Student: Which surface of bacterial thioredoxin does this 79-residue minibinder cover?

The target: MEMMHIGSADAFDKLIQDAGKPVLVDFWATWCGPCRMLAPVIEDLAAEHPEVQFAKLDVDQVPDVAMRFNVSAIPTVVLFKAGKEVQRFVGVEPKSAYEQALAVL

The starting binder: QKPRSLEELYDYLSKEEIKEIVKLAKERNGELEFEETEKGKFFFAVIKKREEGEVAYSNYPPSKDVKKTAERFIKFLKR

Modelled complex:
């Protein structure tokens, strides 16, 4: 499944409100080496989990959402359910950590 | 982004501040990196070796003020 790319705060809000299923948002930046290490893992999870909407948010393009969620380190992955944050991962984690979190959504 | 030398930190930070941030990175089982974005802003990262299960991250936001960036990262690492 192709990643959704969040280009604005408005697009973020609409996604979280309107997805109708859990949303995983990957907060990243082009200059972030660890973010590039995580990207293929998130892409694999997206292909394996059509029941979840995956999205990426470039913190340099949409800094107001990053600040709203107090993102102080990247990558940060945030899981949303019914419009609310239910879990977050700061830094690169093994794929199994994301799998376990997705399994209980 | 552009890697920078840790020796350059002496231009911005006290020896004590440098020791503290390096120590905190080691407590997280990583190595401290000092880097610059294409827009001339600075950030720190903790990079673990490539073993599965190790945490790696870069602090955000980057800033032209190295001291403020370091203070934020120290606060983050102490959480």
């Amino acid at each position: 499944m192709e990643m959704m790319h969040i280009g604005s705060a408005d697009a973020f809000d609409k996604l979280i409100q309107d997805a109708g299923k859990p949303v995983l948002v990957d907060f990243w930046a082009t200059w972030c080496g660890p973010c590039r290490m995580l990207a293929p893992v998130i892409e694999d999870l997206a292909a394996e989990h059509p029941e979840v909407q995956f999205a990426k948010l470039d913190v340099d393009q949409v800094p107001d959402v990053a600040m709203r969620f107090n993102v102080s380190a990247i990558p940060t992955v945030v899981l949303f359910k019914a419009g609310k944050e239910v879990q977050r991962f700061v830094g690169v984690e093994p794929k199994s950590a994301y799998e376990q979190a997705l399994a209980v959504l | 982004q552009k890697p920078r030398s840790l020796e350059e930190l002496y231009d911005y930070l006290s020896k004590e501040e440098i020791k503290e941030i390096v120590k905190l990175a080691k407590e997280r089982n990583g190595e401290l990196e000092f880097e610059e974005t294409e827009k001339g802003k600075f950030f720190f990262a903790v990079i673990k070796k490539r073993e599965e299960g190790e945490v790696a991250y870069s602090n955000y936001p980057p800033s032209k003020d190295v001291k403020k960036t370091a203070e934020r990262f120290i606060k983050f690492l102490k959480r």

Tutor: The patch around the active-site cysteines and the loops beside them. All structures and binding outcomes here are computed, not measured.

Student: How does isoleucine in place of the binder's Asn59 change affinity?

Tutor: It is predicted to raise it. The starting binder has no reliable placement on the target, whereas this variant settles with Ile59, on strand 3, just grazing target Trp31, Ser72 and Ala73. Such light contact suggests that isoleucine's preference for strands may matter more than burial. This becomes the current lead.

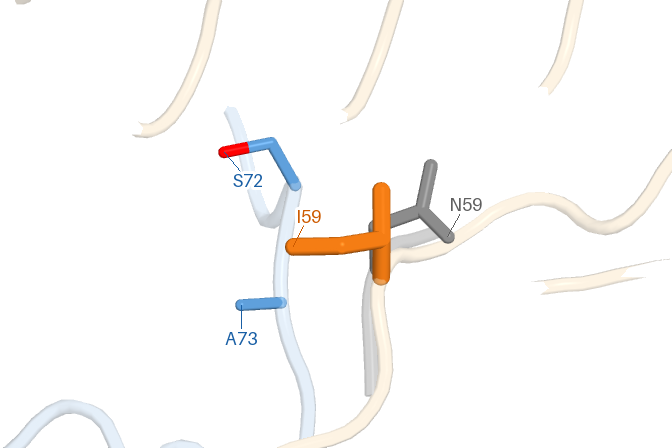
Isoleucine (orange) in place of Asn59 (gray), with target Ser72 and Ala73 (blue). The close-ups each come from a single predicted structure, whose polar contacts are dashed; the text counts only contacts that most of the models share.

Student: Does proline in place of Tyr60 improve, impair or maintain binding?

Tutor: It likely impairs it severely, by prediction. In the loop after strand 3, Tyr60 lies against target Trp31, Val59, Ala66 and Ile74 and hydrogen-bonds to the backbones of target Val59 and Ser72. Proline has neither the aromatic ring nor a backbone NH, and no convincing complex forms. Tyrosine stays.

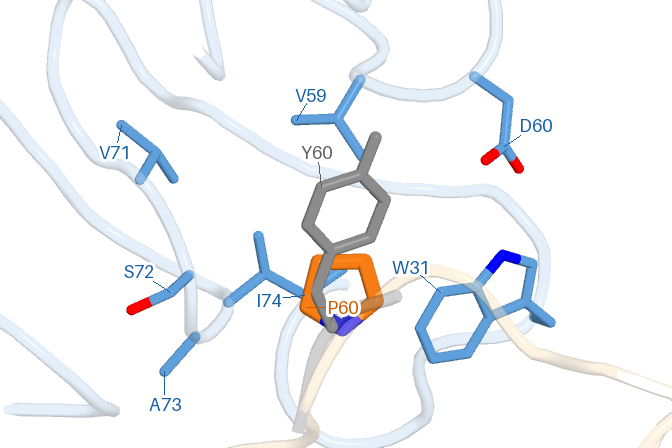
Proline in place of Tyr60, with target Trp31, Val59, Ser72 and Ile74.

Student: Verdict on proline in place of Ala56?

Tutor: Highly beneficial, as modelled. This strand 3 position keeps its contact with target Pro34 and its backbone hydrogen bond to target Val92, while the ring adds packing against target Met37 and Val92. Proline probably fills that nonpolar spot and stiffens the backbone. Binder Ile47 and Val55 also gain contacts, though Tyr57 leaves target Gly91 and Tyr60 loses its bond to target Val59. The mutation is kept.

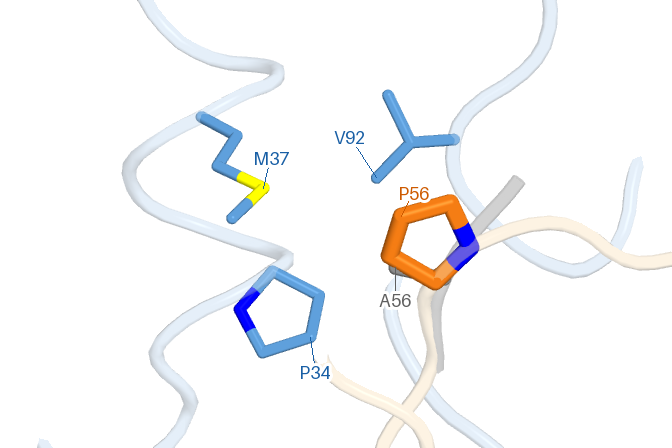
Proline in place of Ala56, with target Pro34, Met37 and Val92.

Student: Do tyrosine in place of Ser58 and phenylalanine in place of Ile59 make a weaker binder?

Tutor: Yes, a far weaker one is predicted, with no dependable bound arrangement. In the current lead, Ser58 on strand 3 sits against target Cys32 and pairs backbones with target Ile74. Two aromatic rings may crowd that stretch, but neither can be blamed alone. Both are dropped.

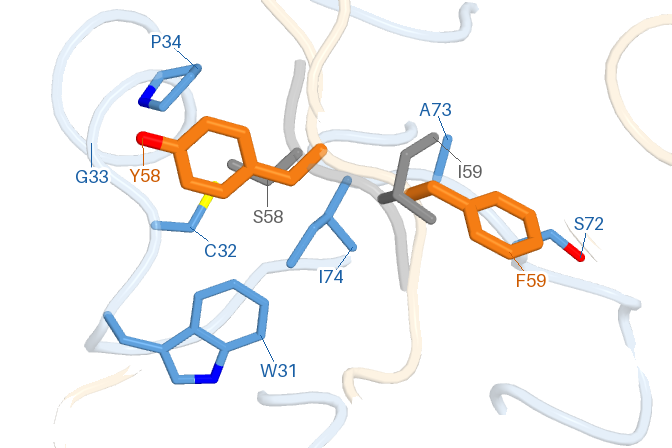
Tyrosine and phenylalanine in place of Ser58 and Ile59, with target Trp31 to Pro34 and Ser72 to Ile74.

Student: With histidine in place of Tyr57 and isoleucine in place of Tyr60, would the binder hold on more firmly?

Tutor: No, its expected hold is much looser. The binder shifts: His57 on strand 3 meets target Cys32 and Ile74, where Tyr57 touches target Ala73. Ile60 only brushes target Trp31, which gains binder Pro61 but loses binder Gln1, Thr37 and Phe43. Losing Tyr60's broad contacts is a plausible cause, though the mutations come together. The current lead stands.

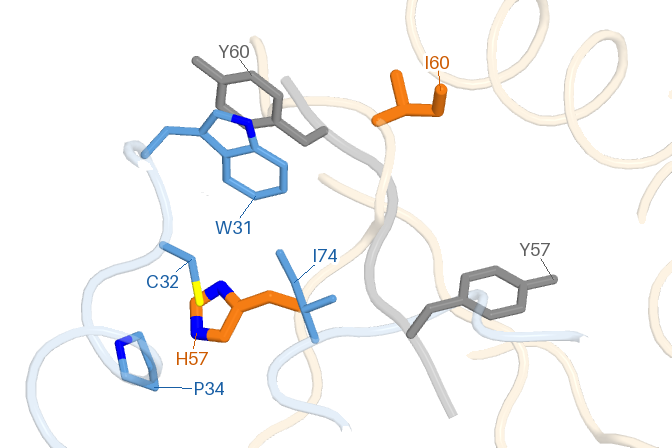
Histidine and isoleucine in place of Tyr57 and Tyr60, the old binder overlaid on the new pose, with target Trp31, Cys32, Pro34 and Ile74.

Student: How does threonine in place of Ala45, with glutamine in place of Arg79, stack up against the current lead?

Tutor: Ahead of it in predicted binding. Neither old residue touches the target consistently. Now Thr45 on strand 2 reaches target Pro34, and the terminal Gln79 skims target Ser72. Binder Arg50 gains a salt bridge to target Glu93, Phe76 meets target Ser72, and Tyr60 recovers its bond to target Val59, while binder Ile47, Val55 and Tyr57 give up contacts. The credit belongs to the pair, and both carry forward.

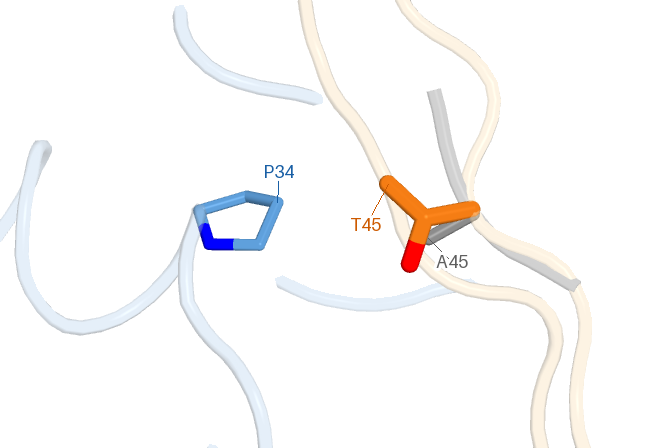
Threonine in place of Ala45, with target Pro34.

Student: What does methionine in place of Phe43 do to affinity?

Tutor: It lowers predicted affinity sharply. Either side chain reaches from strand 2 to target Trp31, but a flexible chain probably matches the flat indole less well than a ring does. Binder Tyr60 also loses touch with target Val71. Phenylalanine stays.

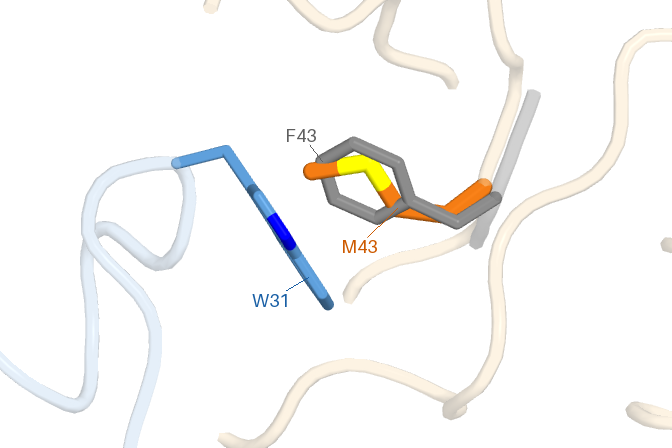
Methionine in place of Phe43, with target Trp31.

Student: What is your estimate for tryptophan in place of Pro56?

Tutor: It is expected to impair binding. Tryptophan still touches target Pro34 and Met37 and keeps the backbone bond to target Val92, but no longer nestles against that valine. Although binder Tyr57 regains target Ala73, bulk seems no substitute for proline's shape, so proline remains.

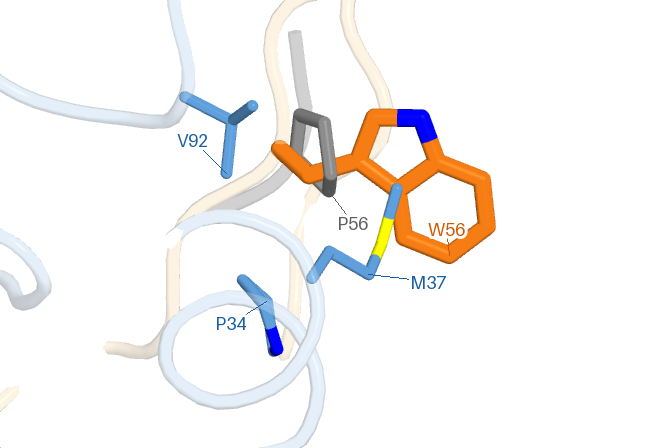
Tryptophan in place of Pro56, with target Pro34, Met37 and Val92.

Student: And the verdict on isoleucine in place of Gln1, with arginine in place of Glu54?

Tutor: Strongly detrimental in the prediction. The binder's first residue rests on target Trp31 either way, while position 54 on strand 3 loses its faint contact with target Val92. Binder Val55 and Tyr57 gain contacts, but Arg50 loses its salt bridge to target Glu93, and Phe76 leaves target Ser72. The charge reversal may disturb Arg50, though this variant cannot isolate that. Neither is kept.

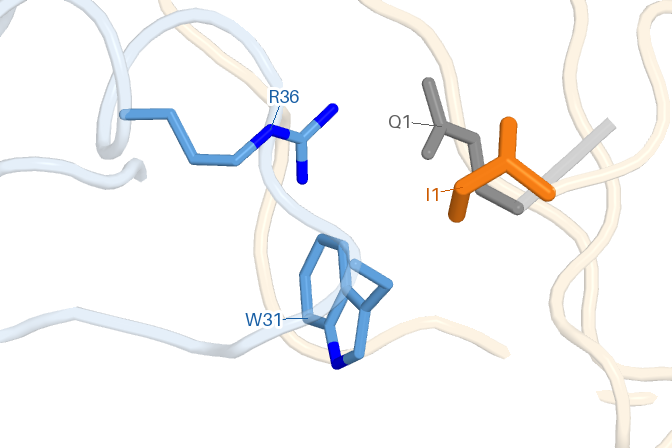
Isoleucine in place of Gln1, with target Trp31 and Arg36.

Student: I wonder whether methionine in place of Ser58 weakens the binder.

Tutor: Yes, computed binding is much weaker. Methionine retains the backbone bond to target Ile74 and adds contact with target Trp31, Cys32 and Pro34. Yet binder Thr45 comes off target Pro34, and Tyr60 off target Ala66 and Val71. A long side chain here seems to push its neighbours out of place, so serine stays.

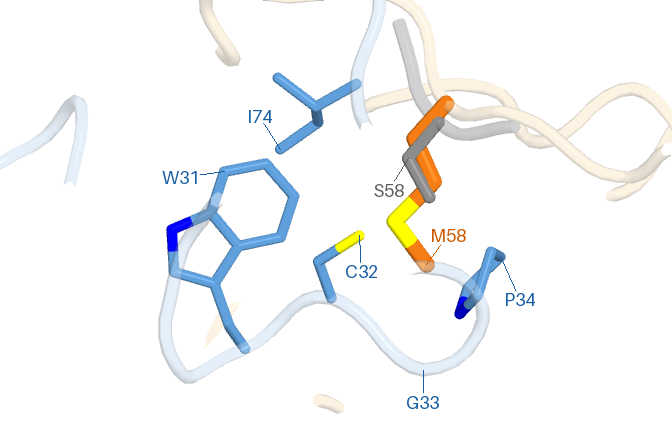
Methionine in place of Ser58, with target Trp31 to Pro34 and Ile74.

Student: Would alanine in place of Pro56 and methionine in place of Phe76 give a firmer hold?

Tutor: No, the modelled hold is far less firm. Alanine gives up packing against target Met37 and Val92. On helix 3, Phe76 spans target Ser72, Ala73 and Val90, whereas methionine reaches only Ala73. Binder Val55 and Tyr60 lose interactions too. The earlier comparison of alanine with proline suggests that position 56 contributes, leaving methionine's share unknown. Both are discarded.

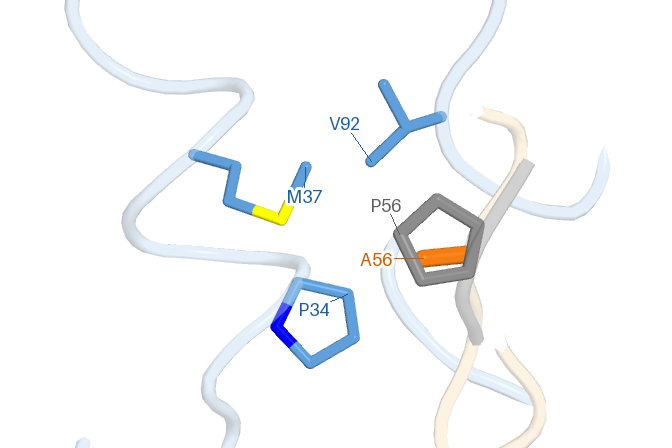
Alanine in place of Pro56, with target Pro34, Met37 and Val92.

Student: How does leucine in place of Phe43 compare with the current lead?

Tutor: It is predicted to fall far behind. Leucine still touches target Trp31, so the contacts alone do not explain the drop. Taken with methionine, it suggests that being hydrophobic is not enough and the aromatic face matters. Phe43 remains.

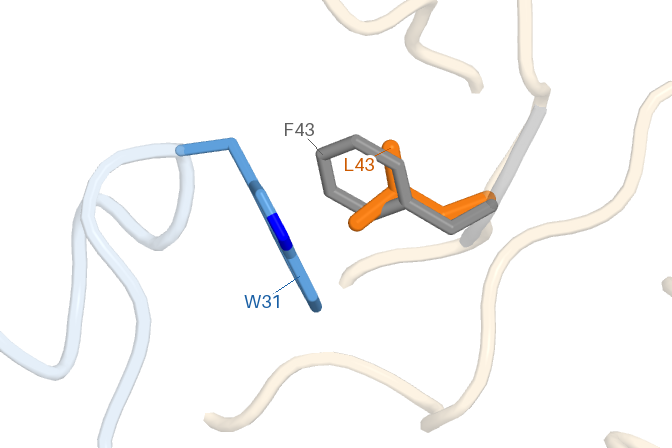
Leucine in place of Phe43, with target Trp31.

Student: How does glutamate in place of Lys48 change affinity?

Tutor: It probably raises it, going by the prediction. Neither residue at this strand 2 position makes lasting contact with the target, so the interface offers no explanation. A better charge balance on this lysine-rich binder is one possibility. The variant becomes the current lead.

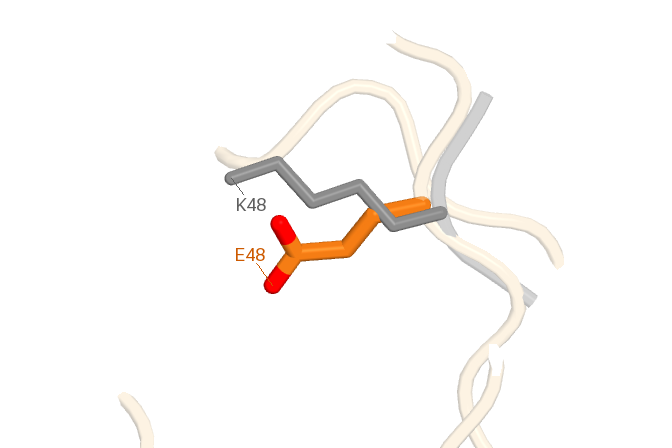
Glutamate in place of Lys48, with no target residue near enough to show.

Student: Does valine in place of Ala25 improve, impair or maintain binding?

Tutor: It is expected to maintain it. This helix 2 position has no steady contact with the target in either form. Binder Thr45 slips from target Pro34 and Phe76 from target Ser72, apparently at little cost. The current lead keeps alanine.

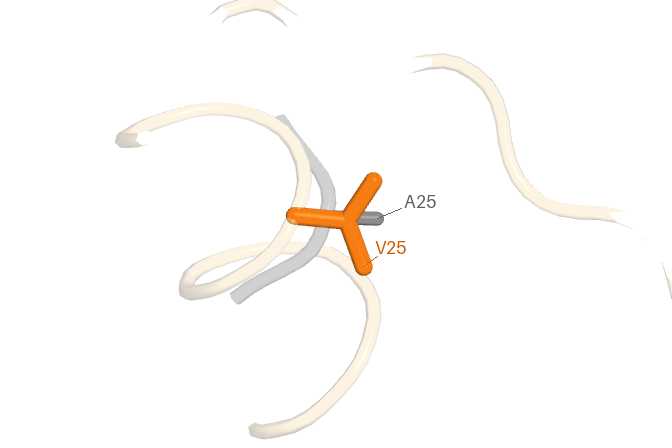
Valine in place of Ala25, with no target residue near enough to show.

Student: Verdict on tryptophan in place of Ile59?

Tutor: Very detrimental, as computed. Tryptophan presses on target Ser72, which isoleucine only grazes, but binder Phe76 loses target Ser72 and Val90, and Tyr60 loses target Ala66. The large ring may displace more useful contacts, which also fits the earlier variant with phenylalanine here. Isoleucine stays.

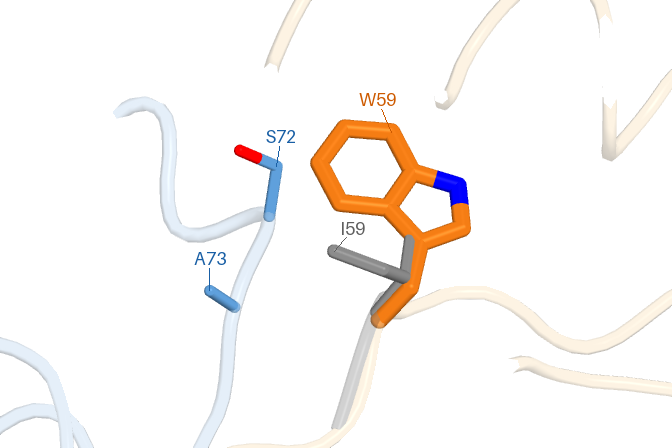
Tryptophan in place of Ile59, with target Ser72 and Ala73.

Student: Is the binder weaker with tyrosine in place of Pro56?

Tutor: Yes, it is predicted to be weaker. Tyrosine preserves the contacts with target Pro34, Met37 and Val92, including the backbone bond, though binder Arg50 loses its salt bridge to target Glu93. Since alanine, tryptophan and tyrosine all trail proline, its constrained backbone may matter as well as what it touches. Proline stays.

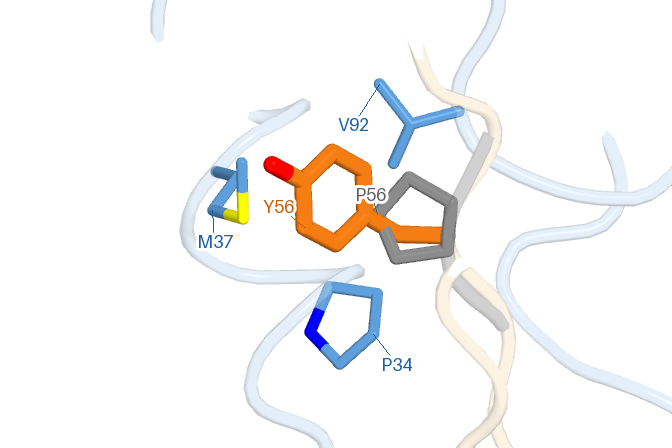
Tyrosine in place of Pro56, with target Pro34, Met37 and Val92.

Student: Which design comes out best overall?

Tutor: The one with Thr45, Glu48, Pro56, Ile59 and Gln79. Its predicted binding is far better than the start's, and its interface is modelled with confidence.

Its sequence: QKPRSLEELYDYLSKEEIKEIVKLAKERNGELEFEETEKGKFFFTVIEKREEGEVPYSIYPPSKDVKKTAERFIKFLKQ

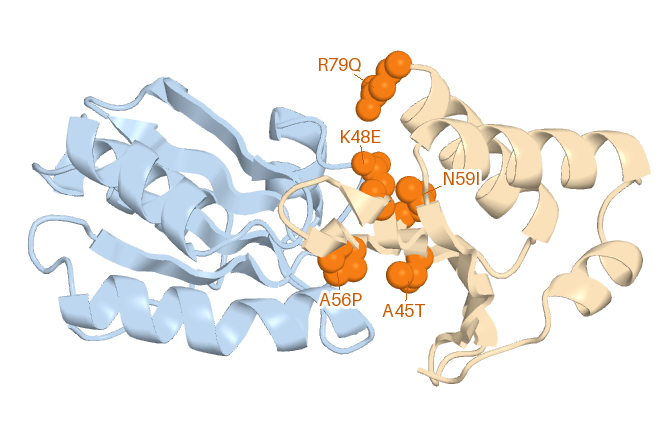
The final complex, with the target pale blue, the binder pale orange and side chains that differ from the start as orange spheres.

Student: So what does this target want from a binder?

Tutor: The predictions favor a strand and adjoining loop whose backbone, at binder positions 56, 58 and 60, hydrogen-bonds to target Val92, Ile74 and Ser72. Along it they favor proline at 56 against target Pro34, Met37 and Val92, a small residue at 58, isoleucine at 59, and tyrosine at 60 reaching across target Trp31, Val59, Ala66, Val71 and Ile74.

Around that core, they favor an aromatic ring at binder position 43 against target Trp31 and, away from the interface, glutamate over lysine at 48. Binder Thr45 on target Pro34, Phe76 on target Ala73 and Val90, and Arg50 paired with target Glu93 accompany the best design, though none is tested alone.

They disfavor bulk at binder positions 58 and 59 and the replacements tried for Phe43, Pro56 and Tyr60. A larger side chain can gain contacts of its own while costing its neighbours better ones.